The target is a W2 domain-containing protein from Bacillariophycidae.

Target sequence: MATVVDPSKAPVEMIEDIEAAEEAGDTEQILAYLRFASSEDRRNEEGEDEEYVWTEVSEEALDAFYRLVKASKELGASAALSHLADVFAALGAWKEEEAIVEVALGCIVAVASRAGKDEGDGSNSDDRAGALSVGLVLDTMKEFADEPTIQEQACLAIEGLALWRDDWKAALGEAEGIQDELAAARGERITNERNKAYPLRAAKALGIELDEA

Starting binder sequence: FKKLKEAPFRKLVRQASFRHDEGEDVTAQDVFEELMANPDDFFESDTDGPIDEAKTRRRIAAYFR

Predicted starting complex, target first:
Amino acid sequence: MATVVDPSKAPVEMIEDIEAAEEAGDTEQILAYLRFASSEDRRNEEGEDEEYVWTEVSEEALDAFYRLVKASKELGASAALSHLADVFAALGAWKEEEAIVEVALGCIVAVASRAGKDEGDGSNSDDRAGALSVGLVLDTMKEFADEPTIQEQACLAIEGLALWRDDWKAALGEAEGIQDELAAARGERITNERNKAYPLRAAKALGIELDEA
Amino acid sequence: FKKLKEAPFRKLVRQASFRHDEGEDVTAQDVFEELMANPDDFFESDTDGPIDEAKTRRRIAAYFR
């Protein structure tokens, strides 16, 4: 491991390191802090004071990662999958934390829209993509039905994942409640009229129909 | 003081960047830094009060356009 997190640092020092890593374009150092802060050991410490500890470090890492990816033109297919795996791990770790879910979904959207389109390029002998629980995106829609921004980003994430890989398209399109959640997002949850198109785009990417277009 | 107040601005800039394409000359970090040049401009009646989210979102949107 070339990238190391010093566990004895205070969380504020880790945030400063994340800021420095972003300035340097050091995506791997940022993701190392994300993995550390989202780890089971750190989450078990979180009990009483979440805003000072590992939720803040995780959010800062995801924000920094988002900004670097947003500034990128394209990602290699292998790098995109590796980054996505780290984002999904953090999303699963913090699935009840609104701010983290929001930015993690934004990261998924940014990665998916920039990922290399080389299906079966052979660069990864183990298909880690099949191990990702992409249905977690649908779970966030169910958990945060009252958060329009999360609904918007979840729909964009579903579209991006479905267009990226056929196995993810199948998994999301066959997920229990997918049609109902997209219909609810369009009908009542998303309040920005322009963004009511996002559930329709997701449905189109999945090859399913929504009743109330 | 300013460090404790940075989180709301980062969140608002992030949300705006979801809705607006970043141009080649304007990034979310650029917008954040512009807000942090005069952060007190964005509190309602008092620097100890809550951030004026509506004013802040409006200023952010102006930068992205």

Every structure here is computed, and every verdict on binding comes from a prediction of the interface, not a measurement.

## Design 1: R19Q

R19 sits in the binder's first helix. Its contacts are unknown, since the starting design cannot be placed reliably on the target. The R19Q variant is predicted to bind more strongly and becomes the best design so far. Q19 hydrogen-bonds to the target's N195, and this pairing of neutral amides may help the helix settle.

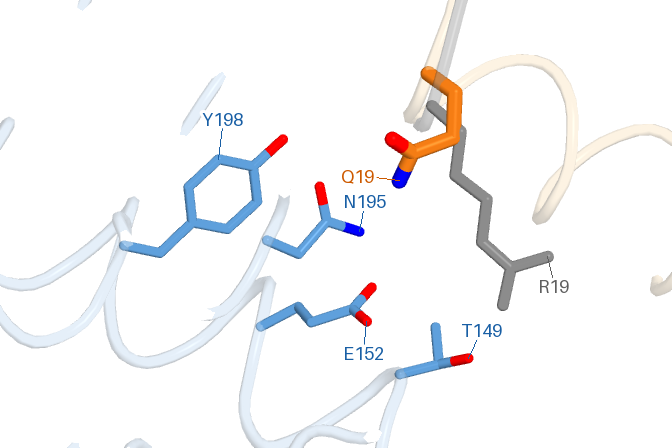
R19Q, with the old side chain in gray, the new one in orange, and target residues T149, E152, N195 and Y198 in blue. The close-ups each come from a single predicted structure, whose polar contacts are dashed; some don't hold up in repeat predictions, and the text doesn't count them.

## Design 2: R14M

In the same helix, R14 forms salt bridges with the target's E59, D63 and E102 and rests against D63 and V103. With R14M, predicted binding is far weaker than in the best design so far. The binder loses its defined position, likely because methionine offers no charge to this acidic cluster.

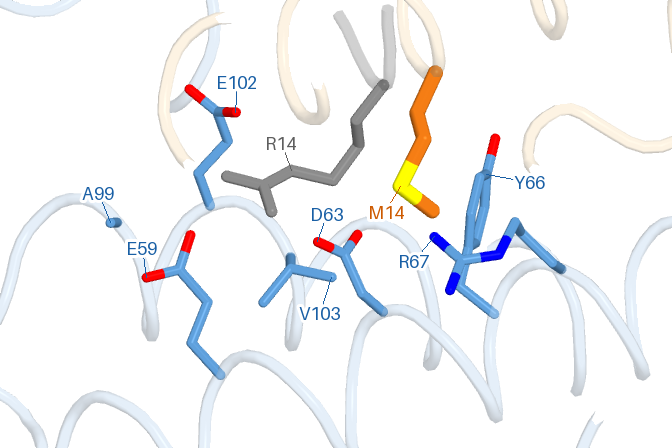
R14M laid onto the earlier pose, with target residues including E59, D63, E102 and V103.

## Design 3: H20Y

The binder's H20 hydrogen-bonds to the target's K70 through the backbone. The predicted effect of H20Y is neutral, and it is not kept. Y20 makes the same bond, which presumably depends little on the side chain. Elsewhere, the binder's L4 loses touch with the target's Y52.

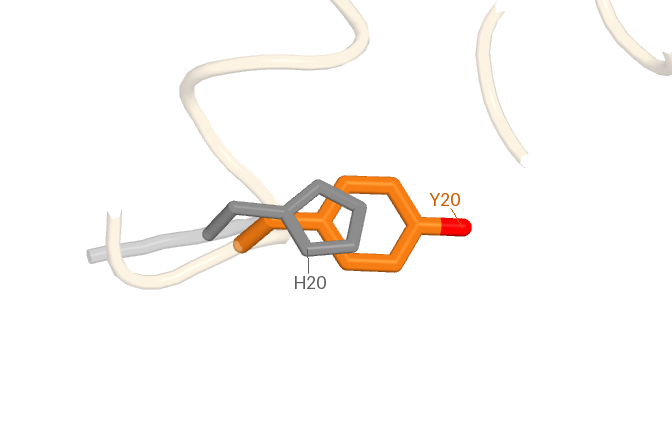
H20Y, with no target residue close enough to draw.

## Design 4: R10F and E22D

In the first helix, R10 lies near the target's like-charged R67, and E22 leans on the target's K70. R10F and E22D together are expected to make the binder far inferior to the best design so far. No dependable placement emerges, and either substitution could be responsible.

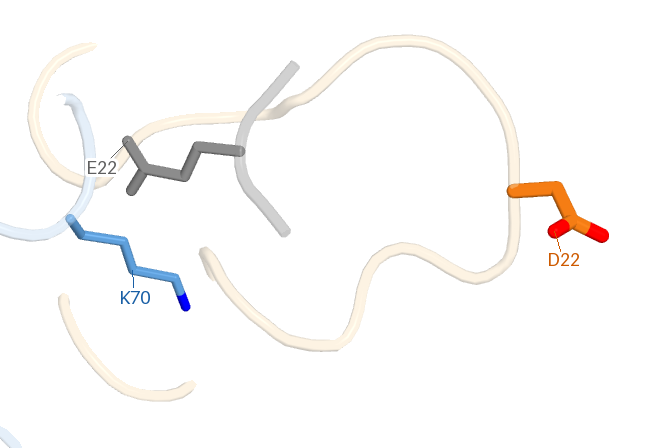
E22D laid onto the earlier pose, with the target's K70.

## Design 5: R10Q

R10Q, on its own, removes the binder's positive charge beside the target's R67. The modelled interaction is severely undermined, and the docking becomes uncertain. Relief of repulsion would suggest the opposite, but the target's acidic E60 and D63 are also nearby, and their attraction may matter more.

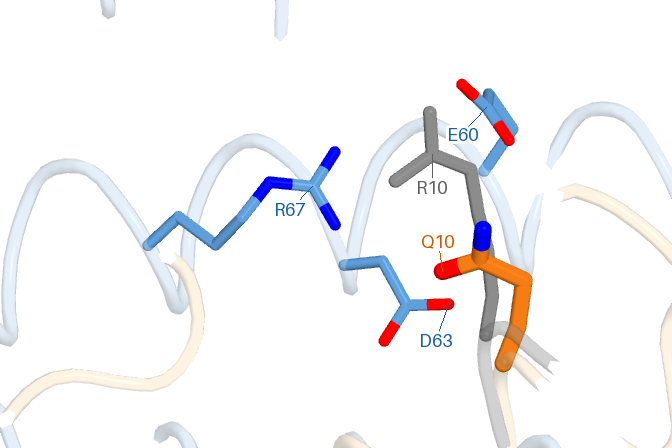
R10Q, with the target's E60, D63 and R67.

## Design 6: T47E

T47, in a binder loop, has no lasting contact with the target. The T47E variant is predicted to bind about as strongly as the best design so far and is set aside. E47 finds no partner either, which likely explains the tolerance. The binder's L4 again leaves the target's Y52.

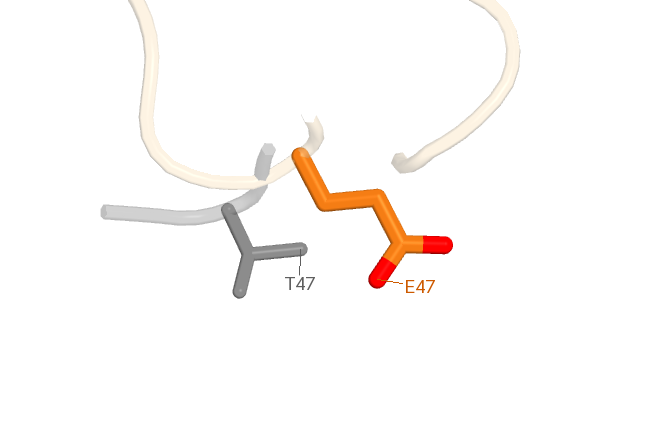
T47E, with no target residue within drawing range.

## Design 7: R14K

R14K keeps the binder's positive charge facing the target's E59, D63 and E102. Binding is predicted to be much weaker, and the complex has no trustworthy arrangement. Charge alone seems insufficient: arginine's broad guanidinium group can bridge several carboxylates in a way that lysine's compact amine may not.

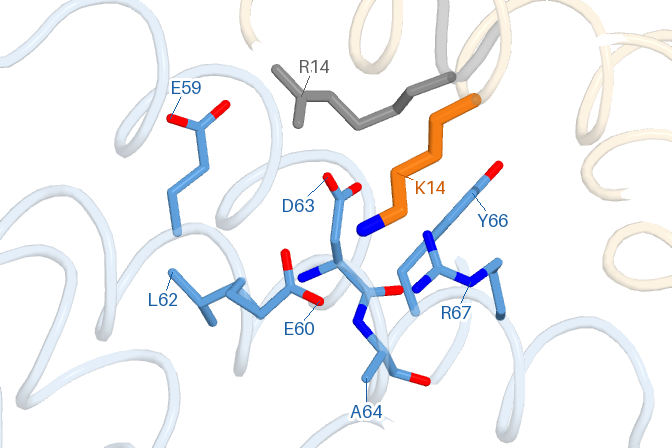
R14K laid onto the earlier pose, with target residues including E59, E60 and D63.

## Design 8: L4H

L4, in a loop near the binder's N-terminus, rests on the target's Y52. The computed verdict on L4H is neutral, so leucine stays. H4 makes no stable contact. The binder's R10 trades the target's R67 for salt bridges with E56 and E59, while the binder's S17 and H20 lose backbone hydrogen bonds to the target's K70. These changes may roughly cancel.

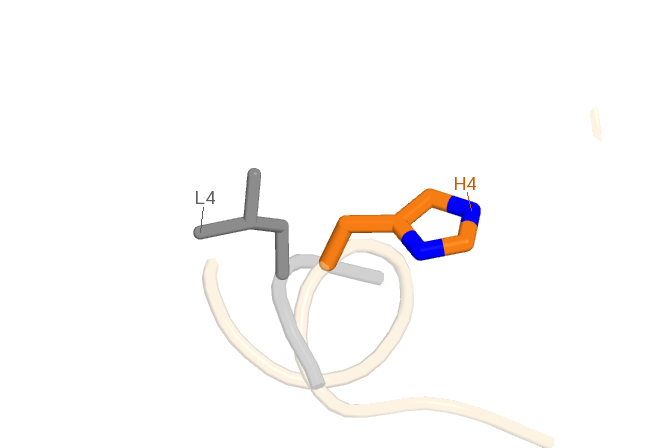
L4H, with the old binder laid onto the new pose and no target residue close enough to draw.

## Design 9: R14S and D21P

R14S shortens the binder side chain that reaches the target's acidic cluster, and D21P replaces a first-helix residue that only grazes the target's K70. The pair is expected to leave the binder far inferior, and no convincing complex forms. Losing R14 could be enough, though proline may also distort the helix.

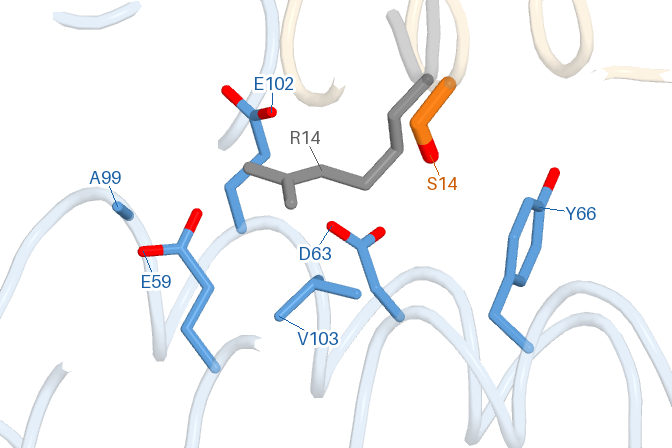
R14S laid onto the earlier pose, with target residues including E59, D63 and E102.

## Design 10: K11R and S45D

The binder's K11 forms a salt bridge with the target's E98, while S45 sits in a loop without a regular partner. With K11R and S45D, the predicted interaction is reinforced, and both carry forward. R11 pairs with the target's E59 and lies against A99, and the binder's E22 now touches the target's A71. D45 stays unengaged. Arginine's reach may help, but neither substitution is tested alone here.

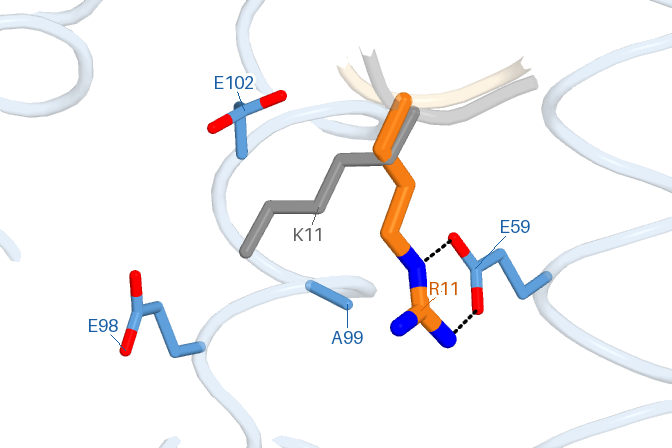
K11R, with the target's E59, E98, A99 and E102.

## Design 11: E22Q

The binder's E22 rests against the target's K70 and A71. The E22Q variant is predicted to bind much more strongly and becomes the best design so far.

The binder shifts. Q22 now nestles against the target's L156 and Y198, hydrogen-bonds to R201, and makes a backbone hydrogen bond with R194. A neutral amide may suit this partly hydrophobic site because it keeps hydrogen bonding without burying a charge.

Further along the binder, R10 leaves the target's R67 for salt bridges with E59 and E60, R11 switches from E59 to E98, and K3 loses its salt bridge to E19. The gain may owe much to this wider rearrangement.

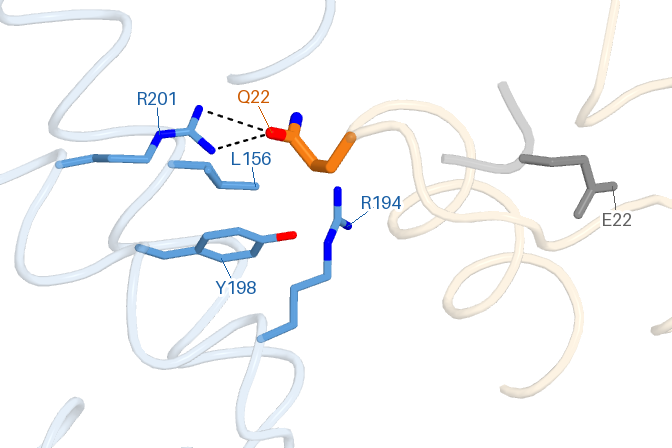
E22Q, with the old binder laid onto the new pose and the target's L156, R194, Y198 and R201.

## Design 12: R10H and Q22I

R10H alters the binder's partner for the target's E59 and E60, and Q22I alters the residue lying among L156, Y198 and R201. Predicted binding is far weaker than in the best design so far, with no reliable placement. Histidine is mostly uncharged and isoleucine is nonpolar, so both sites may suffer.

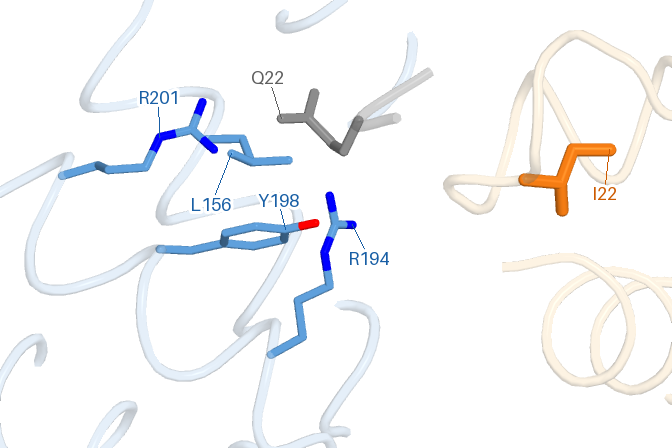
Q22I from the paired substitution, laid onto the earlier pose with the target's L156, R194, Y198 and R201.

## Design 13: Q22I

Q22I alone puts a hydrocarbon where the binder's glutamine meets the target's L156, R194, Y198 and R201. The prediction is strongly unfavorable, and the docking is again unresolved. Removing glutamate's charge is apparently not enough: the site seems to need glutamine's shape and hydrogen bonding too.

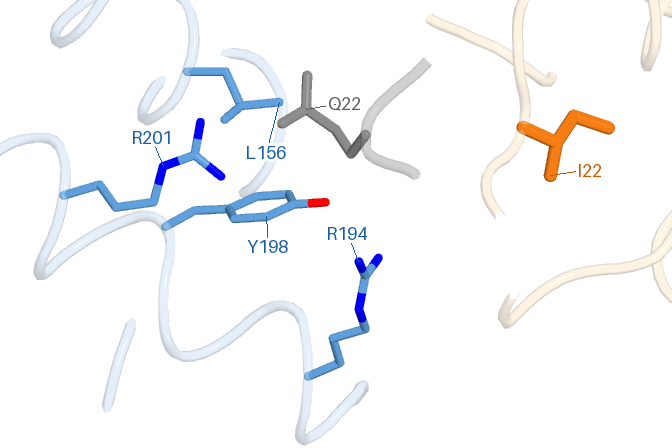
Q22I alone, laid onto the earlier pose with the target's L156, R194, Y198 and R201.

## Design 14: A62D

A62, in the binder's third helix, just brushes the target's R67. A62D is expected to leave the binder on par with the best design so far, and it is not adopted. D62 lies near the target's like-charged E22 and gains no salt bridge to R67. This peripheral position seems to tolerate the mismatch.

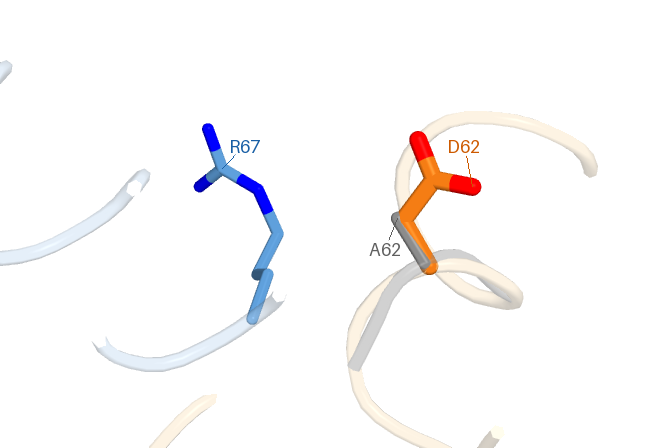
A62D, with the target's R67.

## Design 15: R10Q and F64Y

The binder's R10 bridges to the target's E59 and E60, while F64, in the terminal loop, skims the target's K70. With R10Q and F64Y, the modelled interaction is badly undermined.

Neither new residue holds a contact. The binder's Q15 gains a hydrogen bond to the target's E102, but R11 loses the target's E147 and Y63 loses the target's D63. R10Q is the likelier cause, given its earlier result, though F64Y is not isolated.

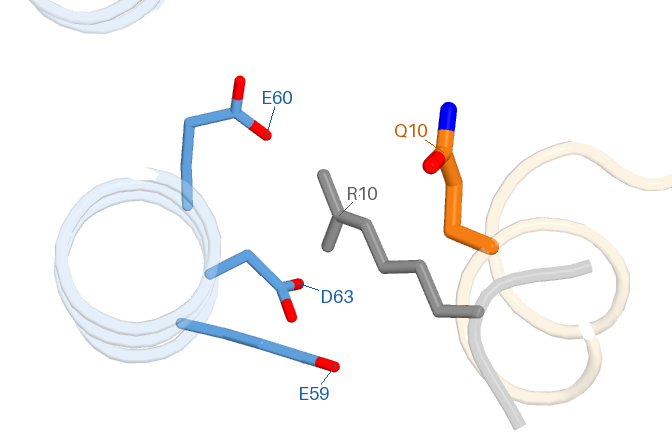
R10Q, with the target's E59, E60 and D63.

## Design 16: R10Y and R65N

R10Y replaces the binder's salt-bridge partner for the target's E59 and E60. R65N changes its last residue, which lightly touches the target's E22, R67, L68, K70 and A71. This variant is predicted to bind less strongly than the best design so far.

Y10 hydrogen-bonds to the target's E60 and rests on D63, N65 meets A71, and the binder's D21 gains a salt bridge to the target's R114. Tyrosine may partly stand in for arginine, though the two substitutions cannot be separated.

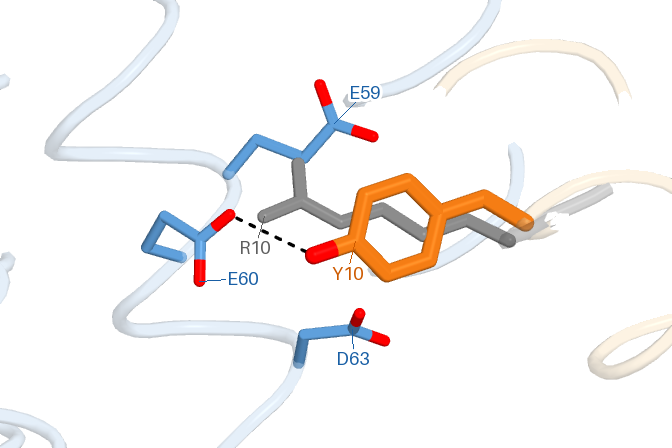
R10Y, with the target's E59, E60 and D63.

## Design 17: R11K

The binder's R11 forms salt bridges with the target's E98 and E147. With R11K, predicted binding is about as strong as in the best design so far, which keeps its arginine. K11 reaches the same partners, so in this pose either positive residue seems to serve.

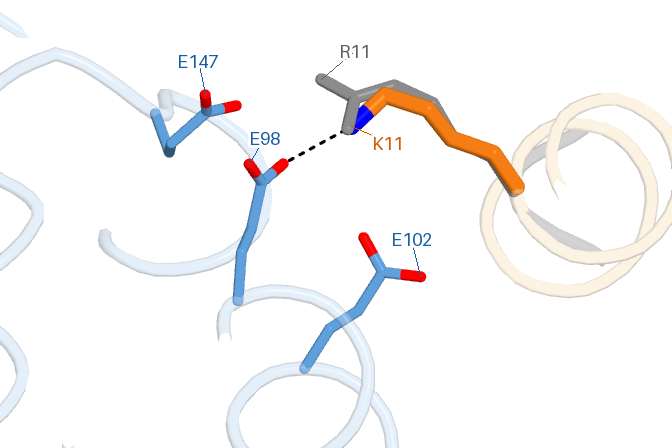
R11K, with the target's E98, E102 and E147.

## What this target wants

The best design overall is design 11, which carries K11R, R19Q, E22Q and S45D. It has a confidently modelled interface and is predicted to bind far better than the start.

Final binder sequence: FKKLKEAPFRRLVRQASFQHDQGEDVTAQDVFEELMANPDDFFEDDTDGPIDEAKTRRRIAAYFR

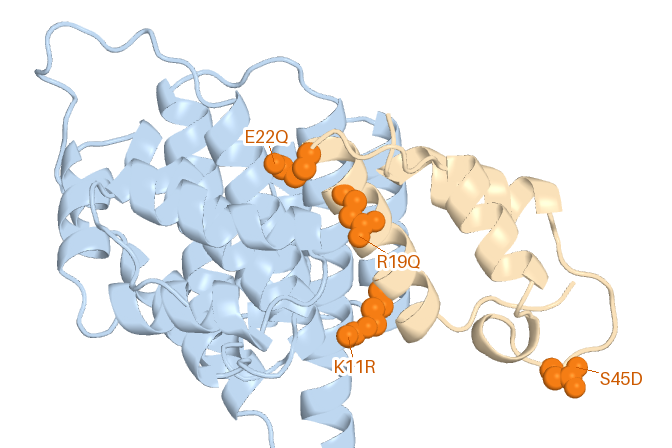
The final complex, with the target in pale blue, the binder in pale orange, and side chains that differ from the start as orange spheres.

The predictions favor a first helix that presents positive charges to the target's acidic surface. They want arginine at binder position 14, facing E59, D63 and E102, and at position 10, facing E59 and E60. Position 11 takes arginine or lysine against E98 and E147. Further along, they favor glutamine at 19 and especially at 22, which fits among the target's L156, R194, Y198 and R201.

Other binder residues support the modelled interface but were not varied alone. F18 lies against the target's Y66, E102, G106, T149 and Q153. Q15 hydrogen-bonds to T149, and S17 to Y66 and K70. D21 and E24 form salt bridges with K70 and R194, respectively, and Y63 in the third helix engages the target's D63, Y66, R67 and K70.

The substitutions tried at binder positions 4, 20, 47 and 62 make little predicted difference. The predictions argue against replacing R10, replacing R14 even with lysine, or exchanging Q22 for an acidic or purely hydrophobic side chain.